# Recognizing the strands of a DUF3019 domain

A surface made of β-strands offers a binder flat patches of side chains and some exposed backbone. The DUF3019 domain-containing protein from Spongiibacter presents such a surface, with valines, small polar residues and opposite charges close together. The chemical problem is to cover the nonpolar groups while accommodating their polar neighbors.

Target sequence: MKAVMATKVLIGCLSVSAWCYGAEPEQCLNWTVETHNSASKASSCAYYMRDKVSTRFLVQNQCESRVSGVFSYTREDAVRPLSVQAFDVEPGEVEEVANPCDEAGDWRIQVSQVSY

Starting design, a minibinder of 94 residues: QVELPEDLERRLDEEEAALRAGESITLEFEAEDDPYMGLEISPARFRGRDAYLFVVYLPDGSFAVLVVPAEDVTSLREAARRAVSRLLARARAQ

Computed backbone of the complex, before any changes:
């Protein structure tokens, strides 16, 4: 049980550096990651950035109510997140939360301050 | 309440129209001693309402966030001053 993922979301704190116990969005929120090169029309990268990768972070709300929260994403080696975003998604809807253009590589995501 | 550097407040005034048009603002500033900090302000939706997300990045790599309803942001300069003050006070209480 000690291998629990760091993406577990806790409510009750306003600081993103602290975990807060509360609602668990993982059961009815579906997170999807799409990768596109700079030649794709779906890419956030300028066409000439041939060695960059566009990464789309998508959330589908499969819950019965609206869900709001804060989403951050980080490179494996980074000390601080590249960006912090808010999301607010209706039941049944899909929202693109972020679409960075960056070097190829793995991302770590965190979701916090979830509310409905 | 924390006094924001004069340069930061001028930058906020210059960027306010772009923010209200839907763009995000990222600014760096020095609040007390000479550490580099960041302020990011972005338009957002939260709990079904228009809002602005304020993020303060600290030199140690941590950050703090505040979501403010859009109707409460009548002056970007004042809202940023209040947000930075609250976020720094919370971070330093640890």
């Amino acid at each position: 049980m000690k291998a629990v993922m760091a993406t577990k979301v806790l409510i009750g704190c306003l600081s993103v550096s602290a975990w807060c116990y509360g609602a668990e969005p993982e059961q009815c929120l579906n997170w999807t990651v799409e990768t596109h090169n700079s030649a794709s029309k779906a890419s956030s990268c300028a066409y000439y950035m041939r060695d960059k990768v566009s990464t789309r972070f998508l959330v589908q709300n499969q819950c019965e109510s609206r869900v709001s929260g804060v989403f951050s994403y980080t490179r494996e080696d980074a000390v601080r997140p590249l960006s912090v975003q808010a999301f607010d998604v209706e039941p049944g809807e899909v929202e693109e939360v972020a679409n960075p253009c960056d070097e190829a590589g793995d991302w770590r995501i965190q979701v916090s301050q979830v509310s409905y | 309440q924390v006094e924001l550097p004069e340069d930061l407040e001028r930058r906020l005034d210059e960027e306010e129209a772009a923010l209200r048009a839907g763009e995000s603002i990222t600014l760096e500033f020095e609040a007390e001693d000479d550490p580099y900090m960041g302020l990011e302000i972005s338009p957002a939706r939260f709990r079904g309402r228009d809002a602005y997300l304020f993020v303060v990045y600290l030199p140690d790599g941590s950050f703090a966030v505040l979501v403010v309803p859009a109707e409460d942001v009548t002056s970007l300069r004042e809202a940023a001053r209040r947000a930075v003050s609250r976020l720094l006070a919370r971070a330093r209480a640890q």

Nothing here is measured: every structure and every effect on binding comes from a predictive model.

At the start, the binder's L53, V55, Y57 and F63 gather around target V84. Binder F46 lies over target S68 and G69, R45 sits by target R66 and D88, and the loop residue R47 hydrogen-bonds to target S68, D88 and S115. Each round makes one or more replacements in the template, the best design so far.

## The binder's sheet and a distant loop

Round 1 combines E40D in the binder's second strand with V55R in its third, and predicted affinity is far lower. E40 only grazes target V84, whereas V55 rests against it; the variant has no reliable docked position. A long, charged arginine plausibly disrupts this nonpolar contact, although the two replacements cannot be separated.

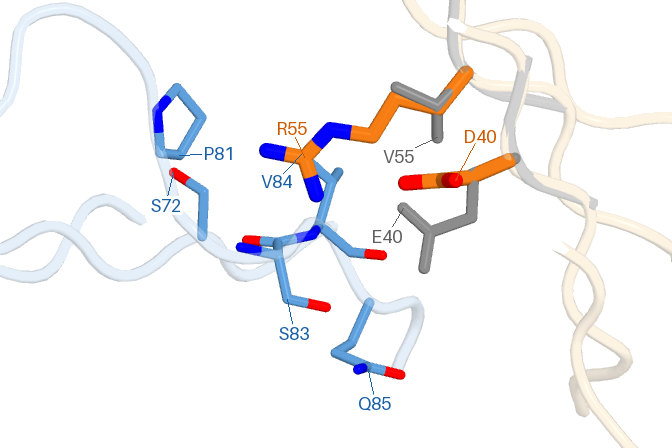
V55R and E40D, laid onto the earlier pose near target P81, V84 and Q85, with old side chains gray, new ones orange and target residues blue. Dashes in these pictures mark polar contacts in a single prediction; only those that persist from model to model count as bonds in the text.

Round 2 makes the loop replacement D33E, and predicted binding is essentially unchanged. Neither acid holds a steady contact with the target, so the extra methylene has little to act on. Elsewhere, binder V65 comes to touch target Q113. The template stays.

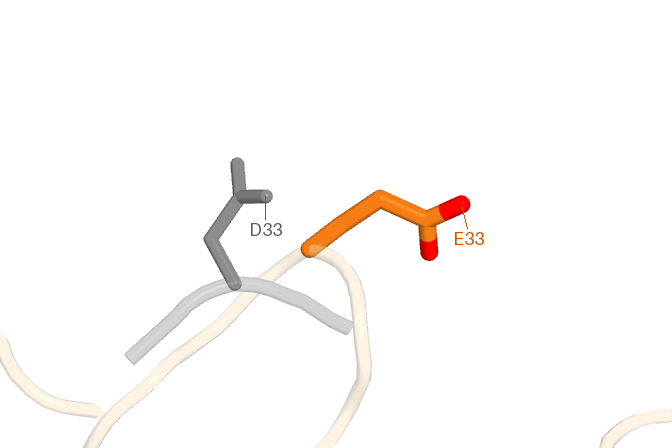
D33E, with the old binder laid onto the new pose and no target residue close enough to draw.

In round 3, L53V is level with the template by the score and is not kept. Leucine in the third strand reaches target V84 and Q85, while the shorter valine just brushes target A86. Binder V65 gains a backbone hydrogen bond to target Q113. A smaller branched hydrocarbon appears tolerable here.

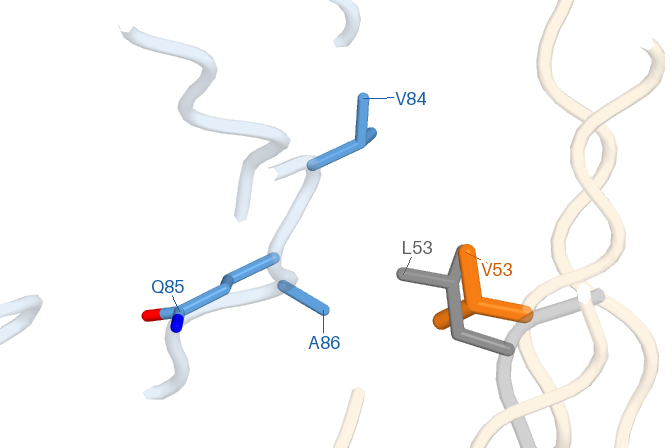
L53V beside target V84, Q85 and A86.

## The second and third strands

Round 4 introduces F46Q, which is predicted to impair binding. The phenyl ring in the second strand covers target S68 and G69, but glutamine makes only glancing contact with target S68 and D88. New contacts from binder R47 to target Y116 and from V65 to target Q113 do not compensate. Glycine leaves the backbone exposed, and a flat ring probably covers it better than a flexible amide does.

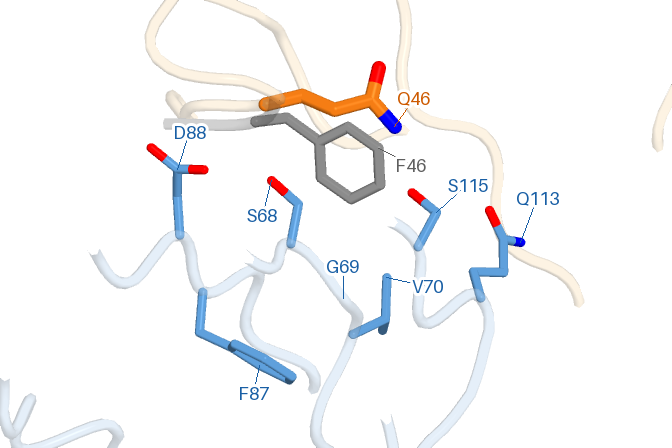
F46Q near target S68, G69 and D88.

The round 5 pair, A44V and F46L, is inferior by the score. The binder docks differently: V44 presses against target A86, which alanine scarcely reached, and L46 meets target Y116 instead of S68 and G69. This fits a need for a ring at position 46, though the added bulk at 44 could also cause the shift.

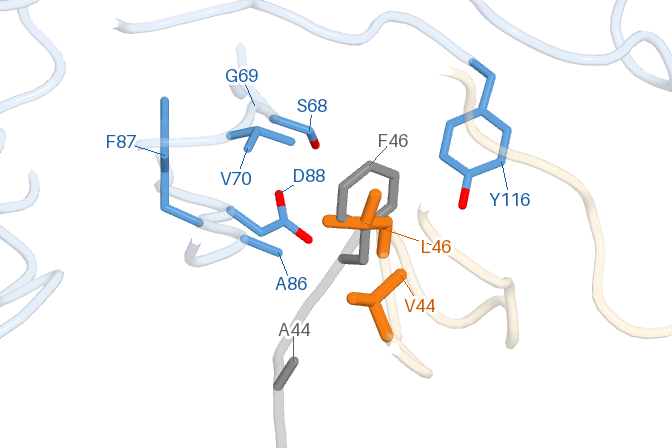
F46L and A44V among target S68, G69, A86 and Y116.

With R45W in round 6, the binder is predicted to bind far worse. Arginine in the second strand lies against target D88, despite the like charge of target R66 nearby. With tryptophan, the model finds no dependable pose. The rigid, neutral indole presumably cannot reproduce arginine's fit beside the carboxylate.

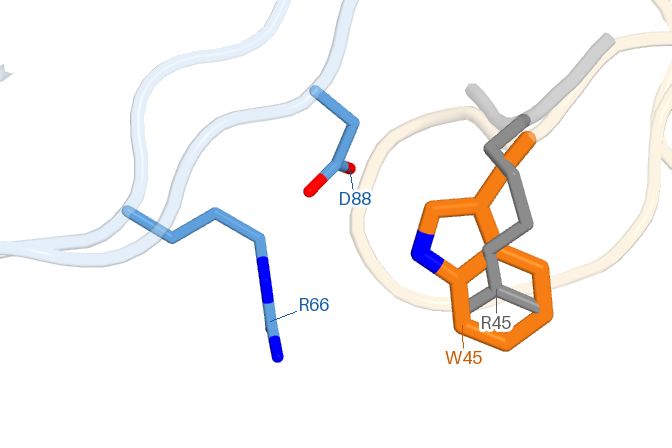
R45W near target R66 and D88.

Round 7 tests L53A, and predicted affinity is much lower. Leucine's contacts with target V84 and Q85 give way to an uncertain docking. Since valine is tolerated at this position, the likely explanation is that a lone methyl group supplies too little nonpolar bulk.

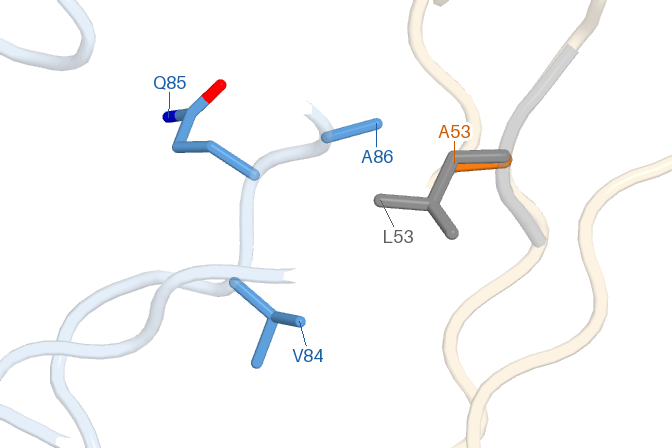
L53A, laid onto the earlier pose beside target V84, Q85 and A86.

## The helices and the polar end of the site

Round 8 makes S85T in the binder's second helix, and it is predicted to improve binding. Neither serine nor threonine touches the target consistently. Elsewhere, binder F63 gains contact with target S72 and V65 forms a backbone hydrogen bond to target Q113, while R47 loses its backbone bond to target D88. The effect seems indirect, and these shifts do not clearly explain it. The S85T design becomes the template.

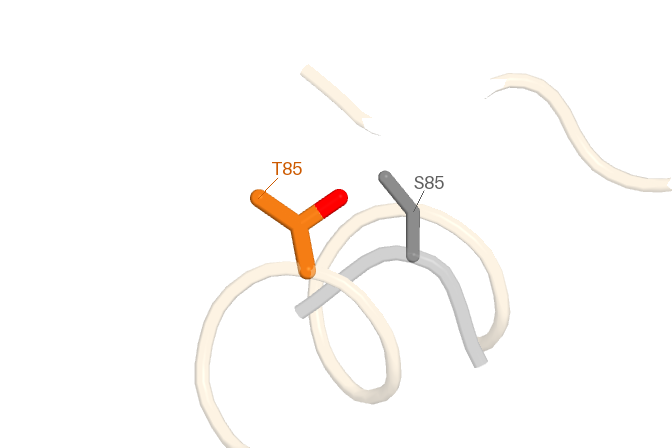
S85T, with no target residue close enough to draw.

In round 9, R45K with F63V is predicted to bind worse. Lysine keeps arginine's position against target D88 and near R66. In the fourth strand, F63 spans target S72, P81 and V84, but valine reaches only P81. Binder Y57 also loses target P81 and V84, and R47 trades its bond to the target Y116 backbone for one to D88. Thinner nonpolar coverage is a reasonable explanation, but lysine may share responsibility.

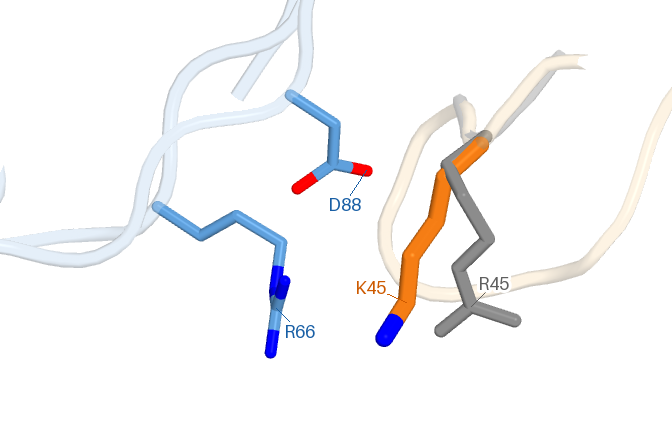
R45K near target R66 and D88.

Round 10 pairs R47N with V65A, leaving predicted affinity about the same. N47 retains the backbone hydrogen bond to target S68, adds one to D88, and bonds to target S115 in place of the Y116 backbone; binder F46 also touches S115. In the fourth strand, A65 gives up valine's packing with target V70 and Q113 but keeps the backbone bond to Q113. Both backbone bonds may survive because they do not need a particular side chain. Neither replacement is retained.

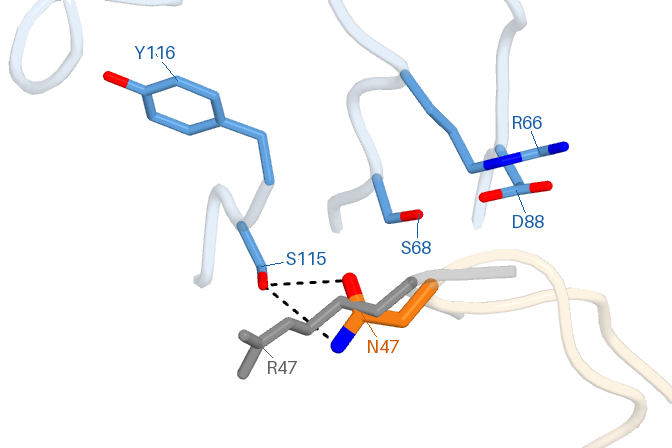
R47N among target S68, D88, S115 and Y116.

Round 11 brings together R45H and G61A, a combination far inferior by the score. Histidine still lies against target D88 and adds a hydrogen bond to it. At position 61 in the fourth strand, glycine skims target V79, R80 and P81, whereas alanine settles on V79. The bonds from binder R47 to target Y116 and from V65 to target Q113 disappear. Losing the positive charge or crowding the target loop could each contribute.

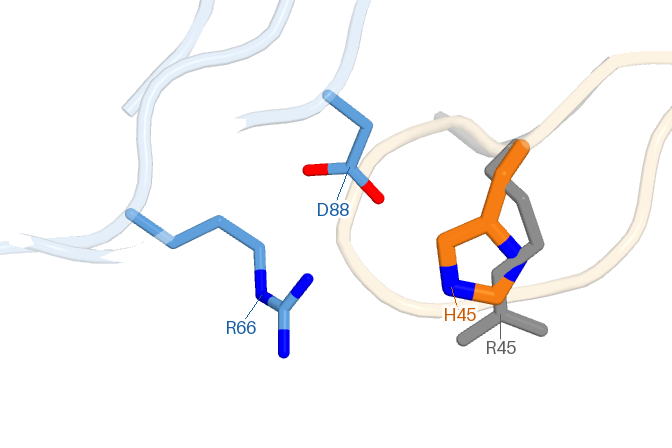
R45H near target R66 and D88.

For R47Q in round 12, predicted affinity is lower. Glutamine keeps the backbone bond to target S68, adds one to D88, and both touches and hydrogen-bonds to target S115, while the bond to Y116 is lost. Asparagine makes nearly the same contacts in round 10, alongside V65A, with no net penalty, so the contacts leave this decline unexplained.

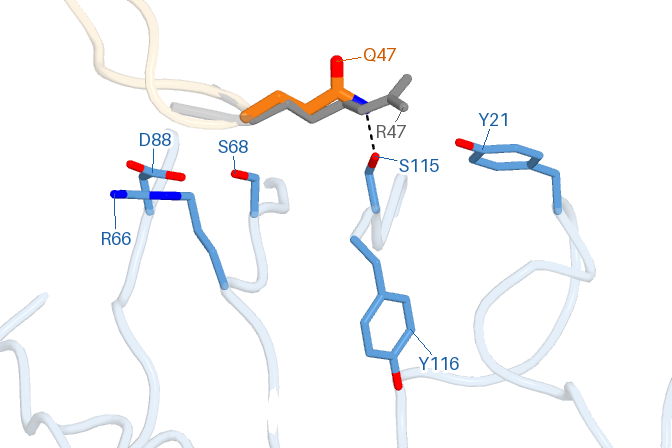
R47Q among target S68, D88, S115 and Y116.

Round 13 places A21R in the binder's first helix and is predicted to leave binding much as it is. Neither residue engages the target steadily, so the added charge probably has no partner across the interface. The template is unchanged.

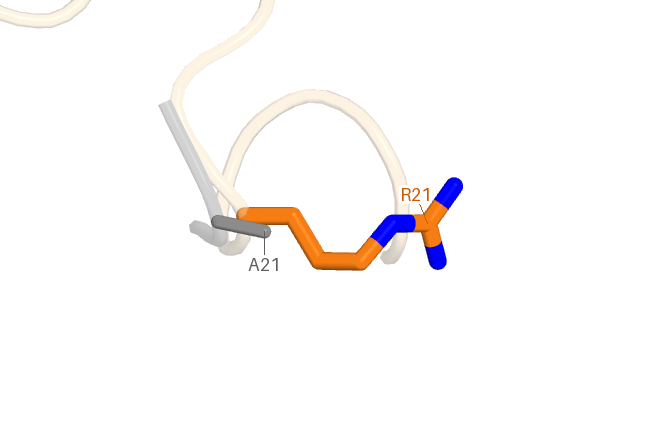
A21R, with no target residue close enough to draw.

## Across the strand face

In round 14, R45N with L53H is predicted to impair binding severely. The binder adopts another pose, in which N45 leaves target D88 for a backbone hydrogen bond with target Y116, and H53 lies on target V70 instead of V84 and Q85. The loss of both a charge and an aliphatic contact may release the original arrangement, though their shares are unknown.

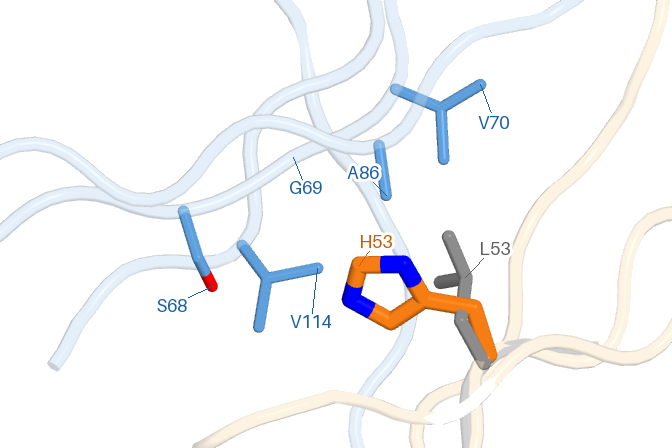
L53H near target S68, G69 and V70, with the old binder laid onto the new pose.

Round 15 combines D60T in a binder loop with neighboring G61L, and the variant is predicted to bind worse. T60 loses aspartate's faint contact with target V79. L61 meets target A78, away from glycine's light contacts with V79 through P81. Binder Y57 loses target R80, while R47 regains its backbone bond to target D88. Together with round 11, this suggests little room at position 61, but neither round isolates it.

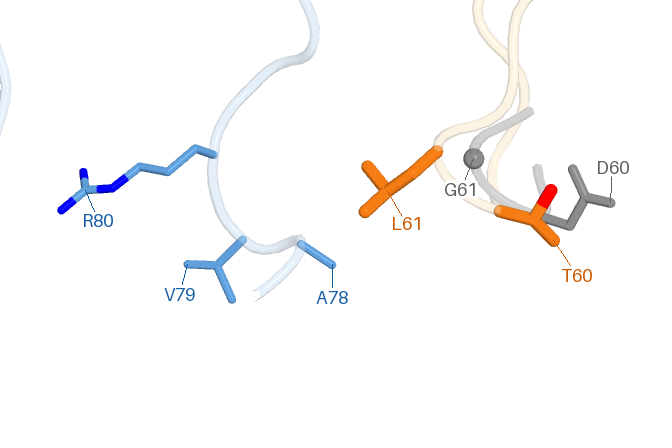
G61L and D60T beside target A78, V79 and R80.

The charge reversal R45E in round 16 is far inferior by the score. Glutamate forms a salt bridge with target R66, and binder R47 recovers its backbone bond to target D88. However, the new carboxylate lies directly against D88, another acid. Matching the charge of this closer partner apparently matters more than pairing with R66.

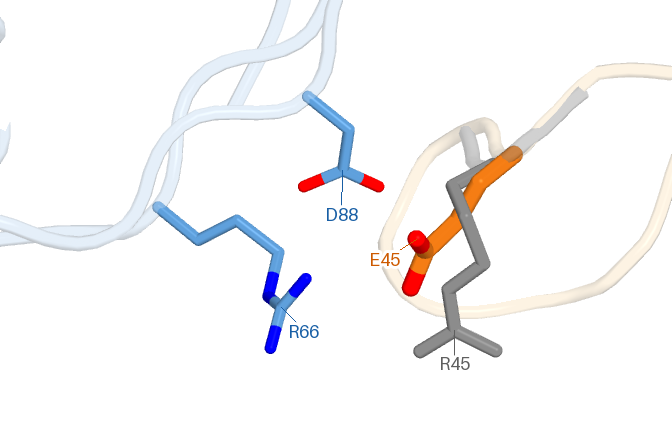
R45E near target R66 and D88.

Round 17 joins S42K with V65P, and predicted affinity is higher. In the second strand, serine has no steady target contact, whereas lysine reaches the backbone of target V84 with a hydrogen bond. P65 loses valine's packing against target Q113 but keeps both the contact with target V70 and the backbone bond to Q113, since proline's carbonyl can still accept a hydrogen. The new bond or a stiffer backbone could account for the gain, and neither is tested alone. Both replacements enter the template.

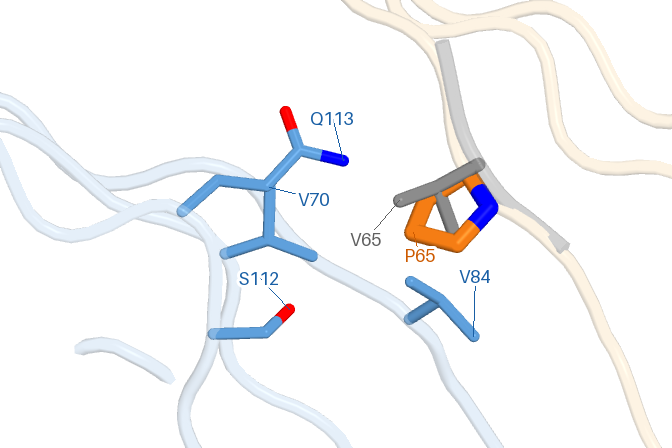
V65P near target V70, S112 and Q113.

## What the site asks of a binder

The best design overall carries S42K, V65P and S85T. It is predicted to bind far better than the starting design, with a confidently modelled interface in which R45 forms a salt bridge to target D88.

Final design: QVELPEDLERRLDEEEAALRAGESITLEFEAEDDPYMGLEIKPARFRGRDAYLFVVYLPDGSFAPLVVPAEDVTSLREAARRAVTRLLARARAQ

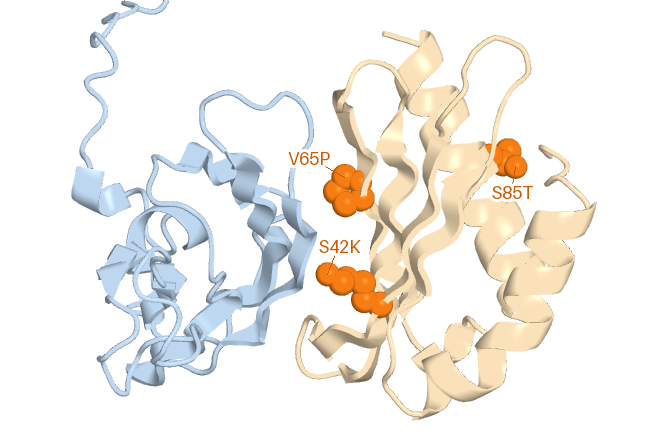
The final complex, with the target pale blue, the binder pale orange and the side chains that differ from the start as orange spheres.

The predictions favor a hydrophobic cluster around target P81 and V84: a branched aliphatic residue at binder position 53, along with V55, Y57 and F63. They also favor an aromatic ring at 46 over target S68 and G69, and arginine at 45 beside target D88. Backbone hydrogen bonds from binder R47 to target S68 and from position 65 to target Q113 complete the arrangement. K42 and P65 are favored as a pair, and T85 for reasons that remain unclear.

The clearest replacements to avoid are tryptophan or glutamate at 45, glutamine at 46 or 47, and alanine at 53. Paired replacements also argue, less firmly, against a charge at 55, a small side chain at 63 and anything larger than glycine at 61.